Changing a minibinder against an EthD family reductase

The target is an EthD family reductase from Actinomycetota, possibly a single domain of it: MYRVIVLYDEEPDTDSYAEHVEVCERVPNGVFRYGKVTGAPMGEPTHAYYAEWEFADKNAFDTAVRSDEFMATGKDAYKRGFPQPKVEFVELD

The starting minibinder has this sequence: SLSSSARYARVAQAVASAVRELPLDSSEAEAIAEELSGEGAEEALVDHLSHYPEETILQIRAVGSYFLGDFDDEETRIFGRVFERALEKSAARQ

Co-folded model of the target and the binder:
Amino acid sequence: MYRVIVLYDEEPDTDSYAEHVEVCERVPNGVFRYGKVTGAPMGEPTHAYYAEWEFADKNAFDTAVRSDEFMATGKDAYKRGFPQPKVEFVELD
Amino acid sequence: SLSSSARYARVAQAVASAVRELPLDSSEAEAIAEELSGEGAEEALVDHLSHYPEETILQIRAVGSYFLGDFDDEETRIFGRVFERALEKSAARQ
Repeated sequence: MYRVIVLYDEEPDTDSYAEHVEVCERVPNGVFRYGKVTGAPMGEPTHAYYAEWEFADKNAFDTAVRSDEFMATGKDAYKRGFPQPKVEFVELD
Repeated sequence: SLSSSARYARVAQAVASAVRELPLDSSEAEAIAEELSGEGAEEALVDHLSHYPEETILQIRAVGSYFLGDFDDEETRIFGRVFERALEKSAARQ
């Protein structure tokens, strides 16, 4: 199972993010989930907002991250003035 | 409209910005940004990227998409084509 995770240091504008979600949901083969970071056990959380796509297998992941739909998600976030995120690829055991 | 040279420079800056955001040698970002304006820019950019592993090229593309906000359709197309060509060239070295 694969994931693309997106971590923002600041919370994006709520209404603008709701519109952004529609763009993110066009990415093929993935389940998109998102939400606020609500805290950390020790000190302050290092990020304020979390998003992910879940992909069932490597082929689904490879197809999605090579797609124009995936590239459009970054472009849309930039147009909306969202903070620069960290983006990571994750393979789950 | 923008010249081809200006478009390639903007694409190169987006790629360099992505390289700076990843745990990669920041001197590569400087080389990418400095060398990649003018007629040979696309080929040089493809060559630079093609030396990374496939997963790294895809990570650079993913992060780089967050720098494309005001790109016109042609700049966006160039960005996508650069990564397709880099992935092909990287695979050919295997």

None of these binders was made or assayed, so every structure and outcome is a prediction.

Mutant 1. Changing the binder's Glu21 to Ala, Glu55 to Asp and Gln59 to Ile gives a mutant that scores below the starting design, which remains the baseline. Position 21 loses faint contacts with target Gln84 and Lys86, and position 55 stops brushing target Phe89. Ile59 rests against that ring as the glutamine did. These small differences do not single out a cause.

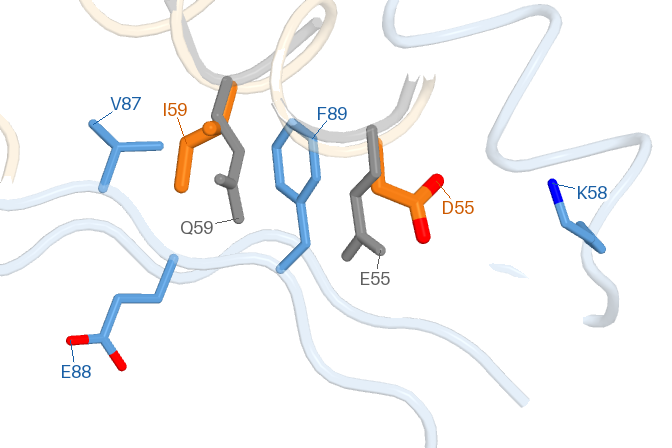
Gln59 to Ile and Glu55 to Asp near target Lys58 and Phe89, with old side chains gray, new ones orange and target residues blue. Throughout, dashed lines are the polar contacts of just the one model drawn; the description keeps to bonds found in a majority of the models.

Mutant 2. With binder Phe67 to Tyr, the modelled interface improves greatly. The phenylalanine, on helix 4, only leans against target loop residue Gln84, whereas tyrosine hydrogen-bonds to it. Next door, binder Tyr66 leaves target Gly74 and gains Tyr78, Pro83 and a bond to the Phe82 backbone. The added hydroxyl probably helps seat the helix against this loop, outweighing some packing lost elsewhere. This mutant becomes the baseline.

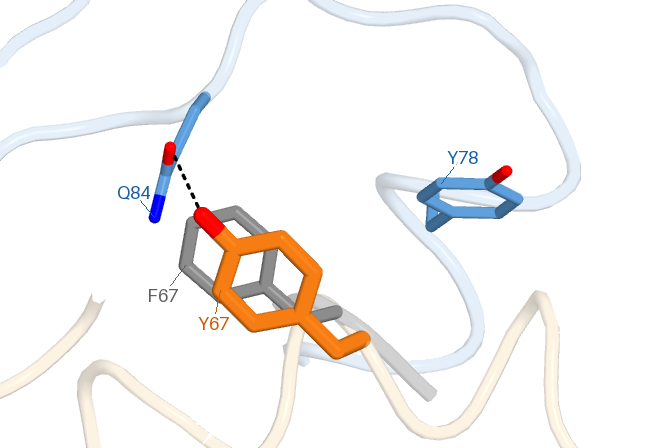
Phe67 to Tyr beside target Tyr78 and Gln84.

Mutant 3. Arg61 to Phe, on binder helix 4, scores below the baseline and is dropped. Arginine hydrogen-bonds to the backbone of target Val65 and Arg66 and lies against Arg66 and Met71. Phenylalanine keeps only the Met71 contact. In this pose the ring apparently buries too little to repay the lost bonds.

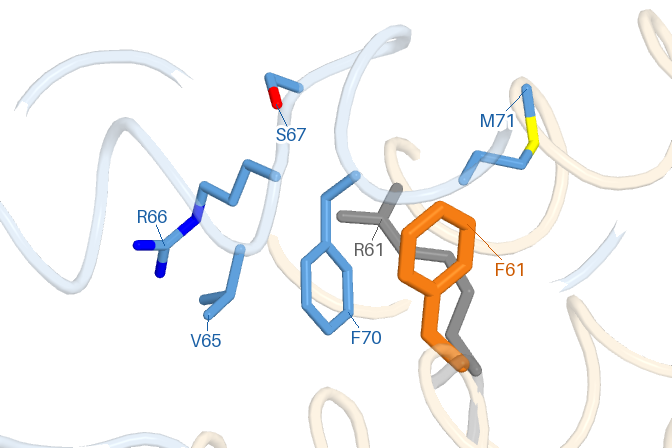
Arg61 to Phe near target Val65, Arg66 and Met71.

Mutant 4. Glu55 to Ile, earlier on the same helix, scores above the baseline and is carried forward. Glutamate touches only target Phe89, while isoleucine reaches target Phe61 too, and a hydrophobic side chain plausibly suits those rings. Binder Glu21 also gains a salt bridge to target Lys86, and binder Gln59 a hydrogen bond to target Glu88.

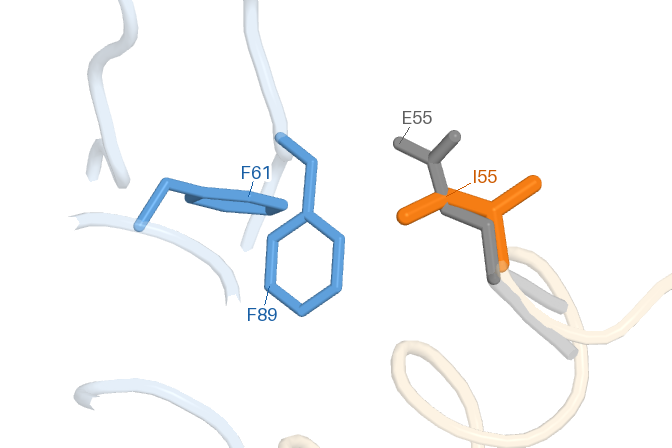
Glu55 to Ile beside target Phe61 and Phe89.

Mutant 5. When binder helix 4 takes Leu58 to Trp, Val63 to Tyr and Tyr66 to Ile, the modelled interface deteriorates sharply. In the baseline, Leu58 meets target Arg66 and Phe89, Val63 grazes target Gln84 and Val87, and Tyr66 lies along the target loop. The mutant cannot be placed reliably and is set aside. Crowding by two larger rings and loss of the ring at 66 are both possible causes.

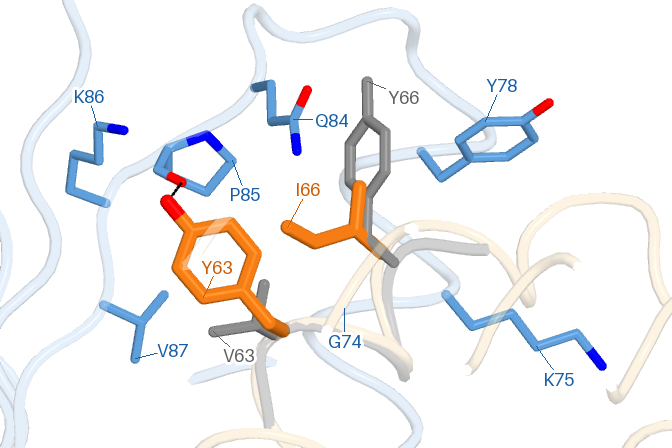
Tyr66 to Ile and Val63 to Tyr near target Tyr78, Gln84, Pro85 and Val87.

Mutant 6. Binder Arg61 to Phe, now alongside Ile55, scores far below the baseline, so arginine stays. The ring again touches only target Met71, and the bond to the target's Val65 backbone disappears. The polar links to target Lys86 and Glu88 also go, and binder Glu54 comes close to target Asp62, where like charges may repel.

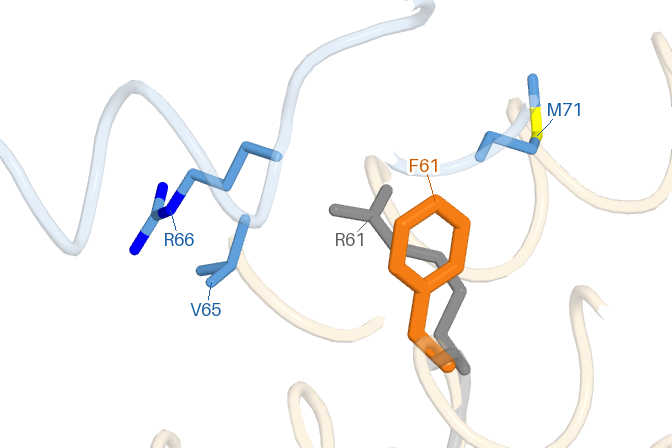
Arg61 to Phe with target Val65, Arg66 and Met71.

Mutant 7. The binder changes Glu21 to Asp, Gln59 to Phe and Leu68 to Phe together score far below the baseline and are discarded. The original residues supply, respectively, a salt bridge to target Lys86, contacts with target Glu88 and Phe89, and packing against target Lys75. No dependable arrangement of the complex emerges, so the damage cannot be traced to one change.

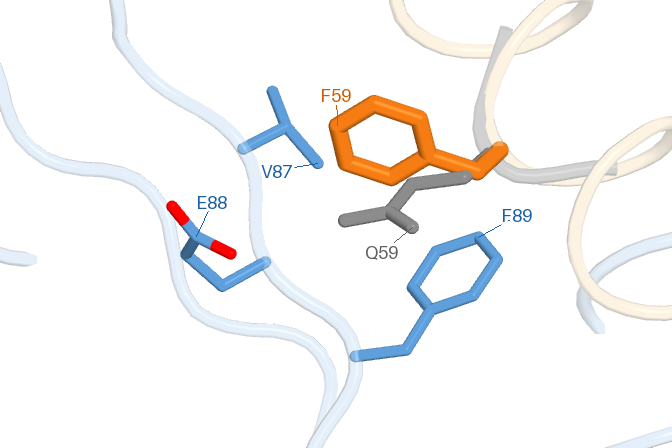
Gln59 to Phe beside target Val87, Glu88 and Phe89.

Mutant 8. The binder's Tyr66 to Phe makes the modelled interface deteriorate, and tyrosine is retained. The ring still lies against target Ala77, Tyr78, Pro83, Gln84 and Pro85, but hydrogen bonds to the target backbone at Phe82 and Gln84 vanish, as does binder Gln59's bond to target Glu88. While the ring occupies this site, its hydroxyl appears useful.

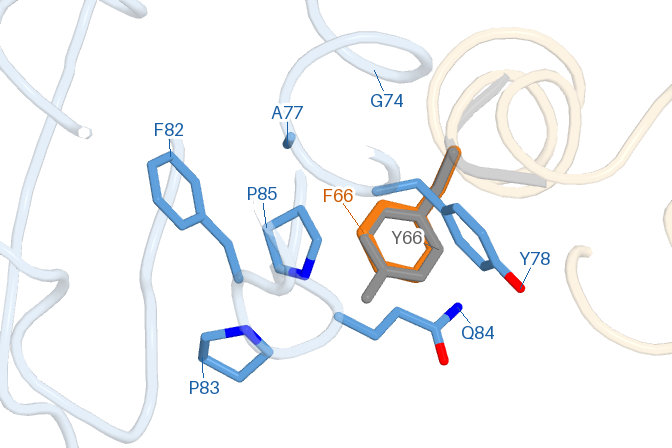
Tyr66 to Phe among target Tyr78, Phe82, Gln84 and Pro85.

Mutant 9. Leu58 to Glu, on binder helix 4, scores far below the baseline and is not kept. Leucine sits against target Arg66 and Phe89, whereas the mutant has no trustworthy placement. Although glutamate could in principle pair with arginine, the position probably needs nonpolar packing more than a charge.

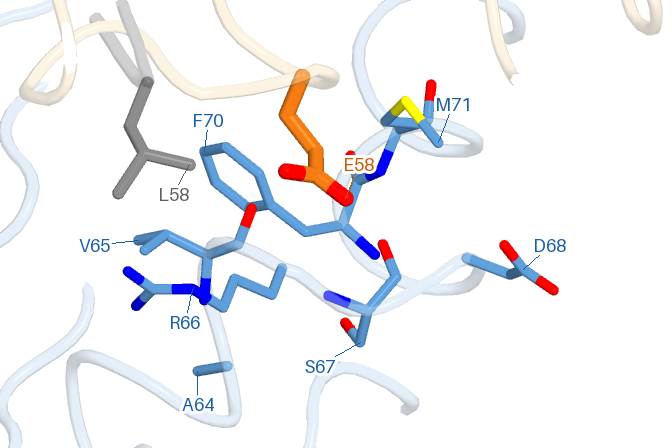
Leu58 to Glu, laid onto the baseline's pose, near target Val65, Arg66 and Phe70.

Mutant 10. With Leu36 to Met, Val63 to Pro and Leu68 to Phe in the binder, the modelled interface deteriorates badly, and the baseline stands. Position 36 has no lasting target contact either way, and position 68 adds target Met71 to its Lys75 contact. Pro63 loses valine's light contacts, while binder Ser65 and Tyr66 lose bonds to the backbone of target Lys75 and Gln84. Proline, lacking a backbone NH, may distort helix 4, though its effect is not isolated.

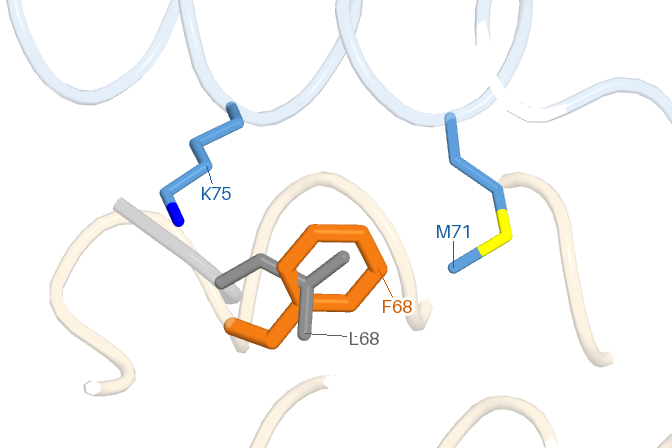
Leu68 to Phe beside target Met71 and Lys75.

Mutant 11. Combining the binder changes Ile55 to Asp, Arg61 to Phe and Tyr66 to Phe gives a mutant that scores above the baseline and replaces it. The binder shifts on the target. Asp55 trades packing against target Phe61 and Phe89 for a salt bridge with target Lys58. Binder Phe61 gives up arginine's hydrogen bond but spans target Val65, Arg66 and Met71. Binder Phe66 leaves target Ala77 and Tyr78 for a largely nonpolar site formed by Trp53, Phe70, Gly74, Pro85 and Val87. Binder Gln59 switches its hydrogen bond from target Glu88 to Tyr2, and salt bridges to target Lys86 and Arg66 are lost. Each phenylalanine was unfavorable alone, so the changes probably depend on one another and on the new pose.

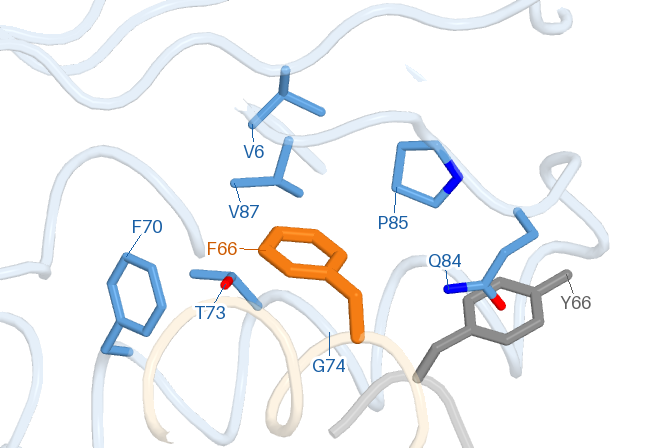
Tyr66 to Phe among target Phe70, Gly74, Pro85 and Val87.

Mutant 12. Lys89 to Arg, on binder helix 5, scores far below the baseline and is dropped. The lysine has no stable contact with the target, and arginine preserves its charge, yet the mutant's placement becomes uncertain. The contacts do not explain this.

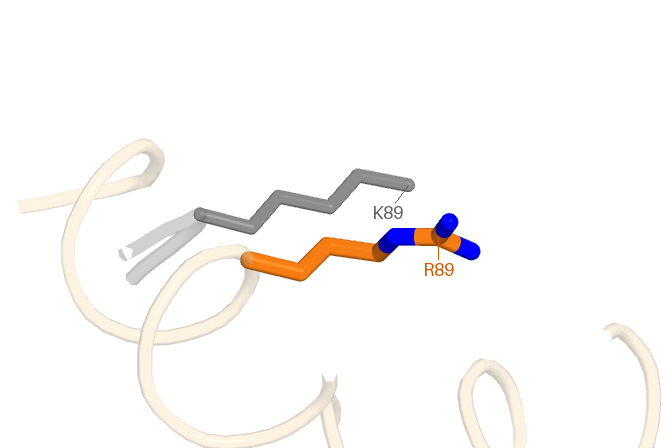
Lys89 to Arg, with no target residue near enough to draw.

Mutant 13. When the binder loop change Leu68 to Phe comes alone, the modelled interface deteriorates greatly, so leucine stays. Both side chains touch target Met71 and Lys75. However, binder Phe71 loses its backbone hydrogen bond to target Lys75, and binder Phe79 comes away from target Met71. The bulkier ring may displace its neighbours, and could also have hurt mutants 7 and 10.

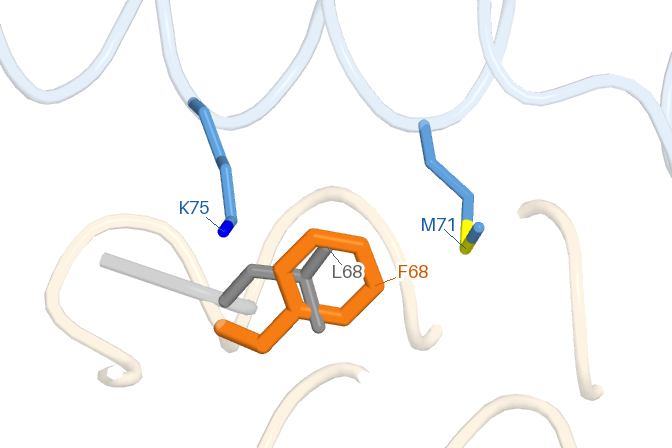
Leu68 to Phe with target Met71 and Lys75.

Mutant 14. Glu34 to Leu, Asp47 to Glu and Val82 to Ile, on binder helices 2, 3 and 5, score about level with the baseline and are not adopted. None of these positions engages the target steadily before or after, which fits the neutral result.

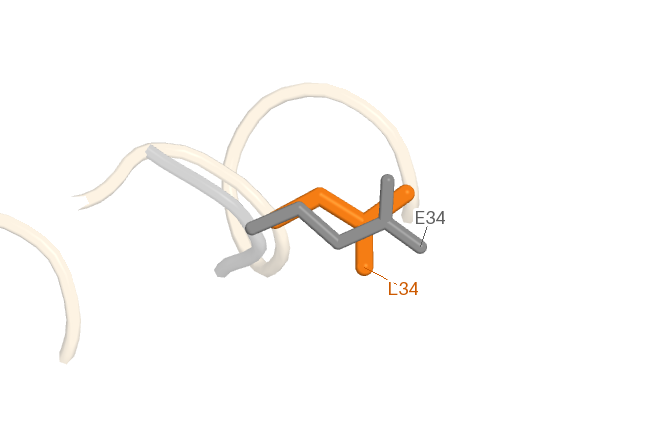
Glu34 to Leu, with no target residue close enough to show.

Mutant 15. A binder carrying Asp47 to Glu, Phe61 to Arg and Tyr67 to Arg scores far below the baseline, which is kept. Position 47 stays off the interface. Arg61 regains the bond to the target's Val65 backbone but packs only against Met71, and Arg67 hydrogen-bonds to target Gln84 where tyrosine rested on it. Meanwhile, binder Asp55 nears the like-charged target Asp62, binder Leu58 leaves target Phe61 and Asp62, and the bond to target Tyr2 breaks. The new bonds seem not to compensate for unsettling the fit.

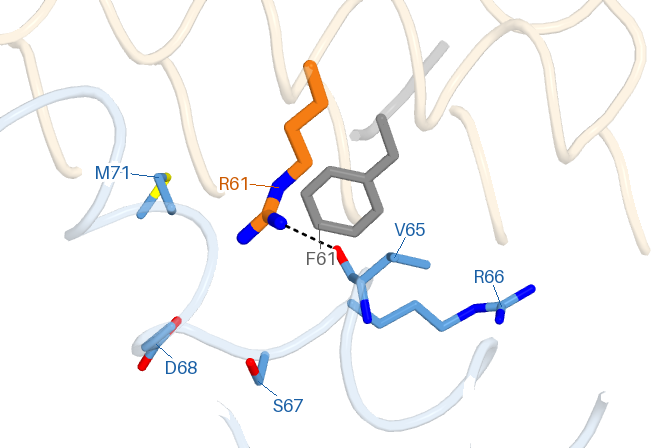
Phe61 to Arg near target Val65, Arg66 and Met71.

Mutant 16. After binder Leu68 to Asp, the modelled interface deteriorates severely, and the change is rejected. Leucine lies against target Met71 and Lys75, while the mutant yields no reliable complex. A short, charged side chain presumably cannot replace that packing, even with a lysine nearby.

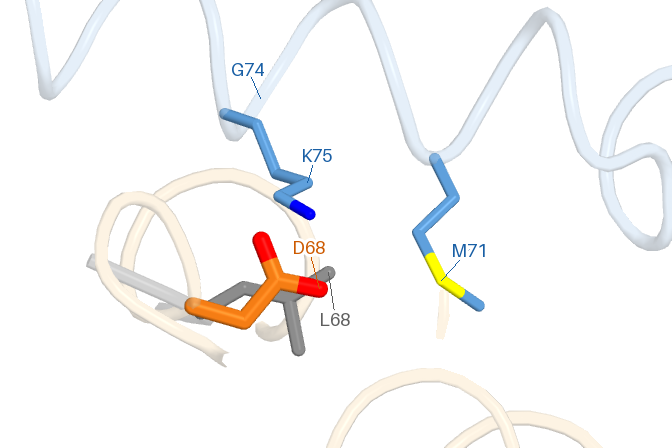
Leu68 to Asp near target Met71, Gly74 and Lys75.

The best design is mutant 11, which scores far above the start and has a confidently predicted interface. Its net changes are Glu55 to Asp, Arg61 to Phe, Tyr66 to Phe and Phe67 to Tyr.

Its sequence is: SLSSSARYARVAQAVASAVRELPLDSSEAEAIAEELSGEGAEEALVDHLSHYPEDTILQIFAVGSFYLGDFDDEETRIFGRVFERALEKSAARQ

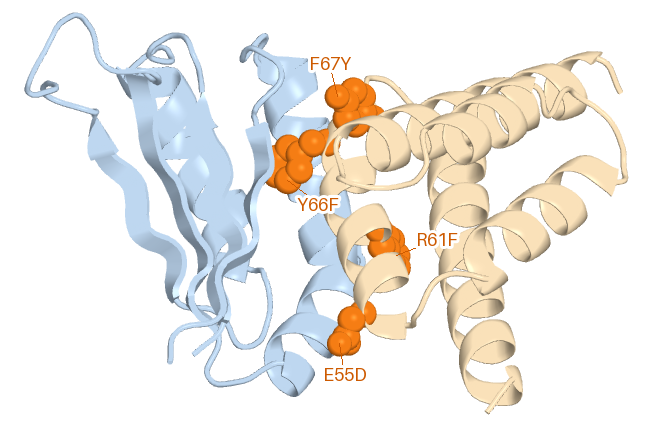
The final complex, with the target pale blue, the binder pale orange and side chains that differ from the start as orange spheres.

The predictions favor a binder that lays a mostly nonpolar face of helix 4 on this target. Binder Leu58 and Phe61 cover the target surface around Val65 and Arg66, binder Ala62 and Val63 meet target Phe89, and binder Phe66 reaches target Trp53, Phe70 and Val87. Tyrosine is favored at binder position 67, beside target Gln84, and leucine at 68, against target Met71 and Lys75. Polar links surround this core, joining binder Asp55, Gln59, Thr76 and Glu84 to target Lys58, Tyr2, Lys75 and Arg66, respectively.

Binder positions 55, 61 and 66 are best treated as a set: the models favor Ile, Arg and Tyr in the earlier pose, and Asp, Phe and Phe together in the shifted one. They disfavor acidic residues at 58 or 68, phenylalanine at 68 and, for unclear reasons, arginine at 89. Proline or extra bulk in the middle of helix 4 also looks risky, although that evidence comes only from combined changes.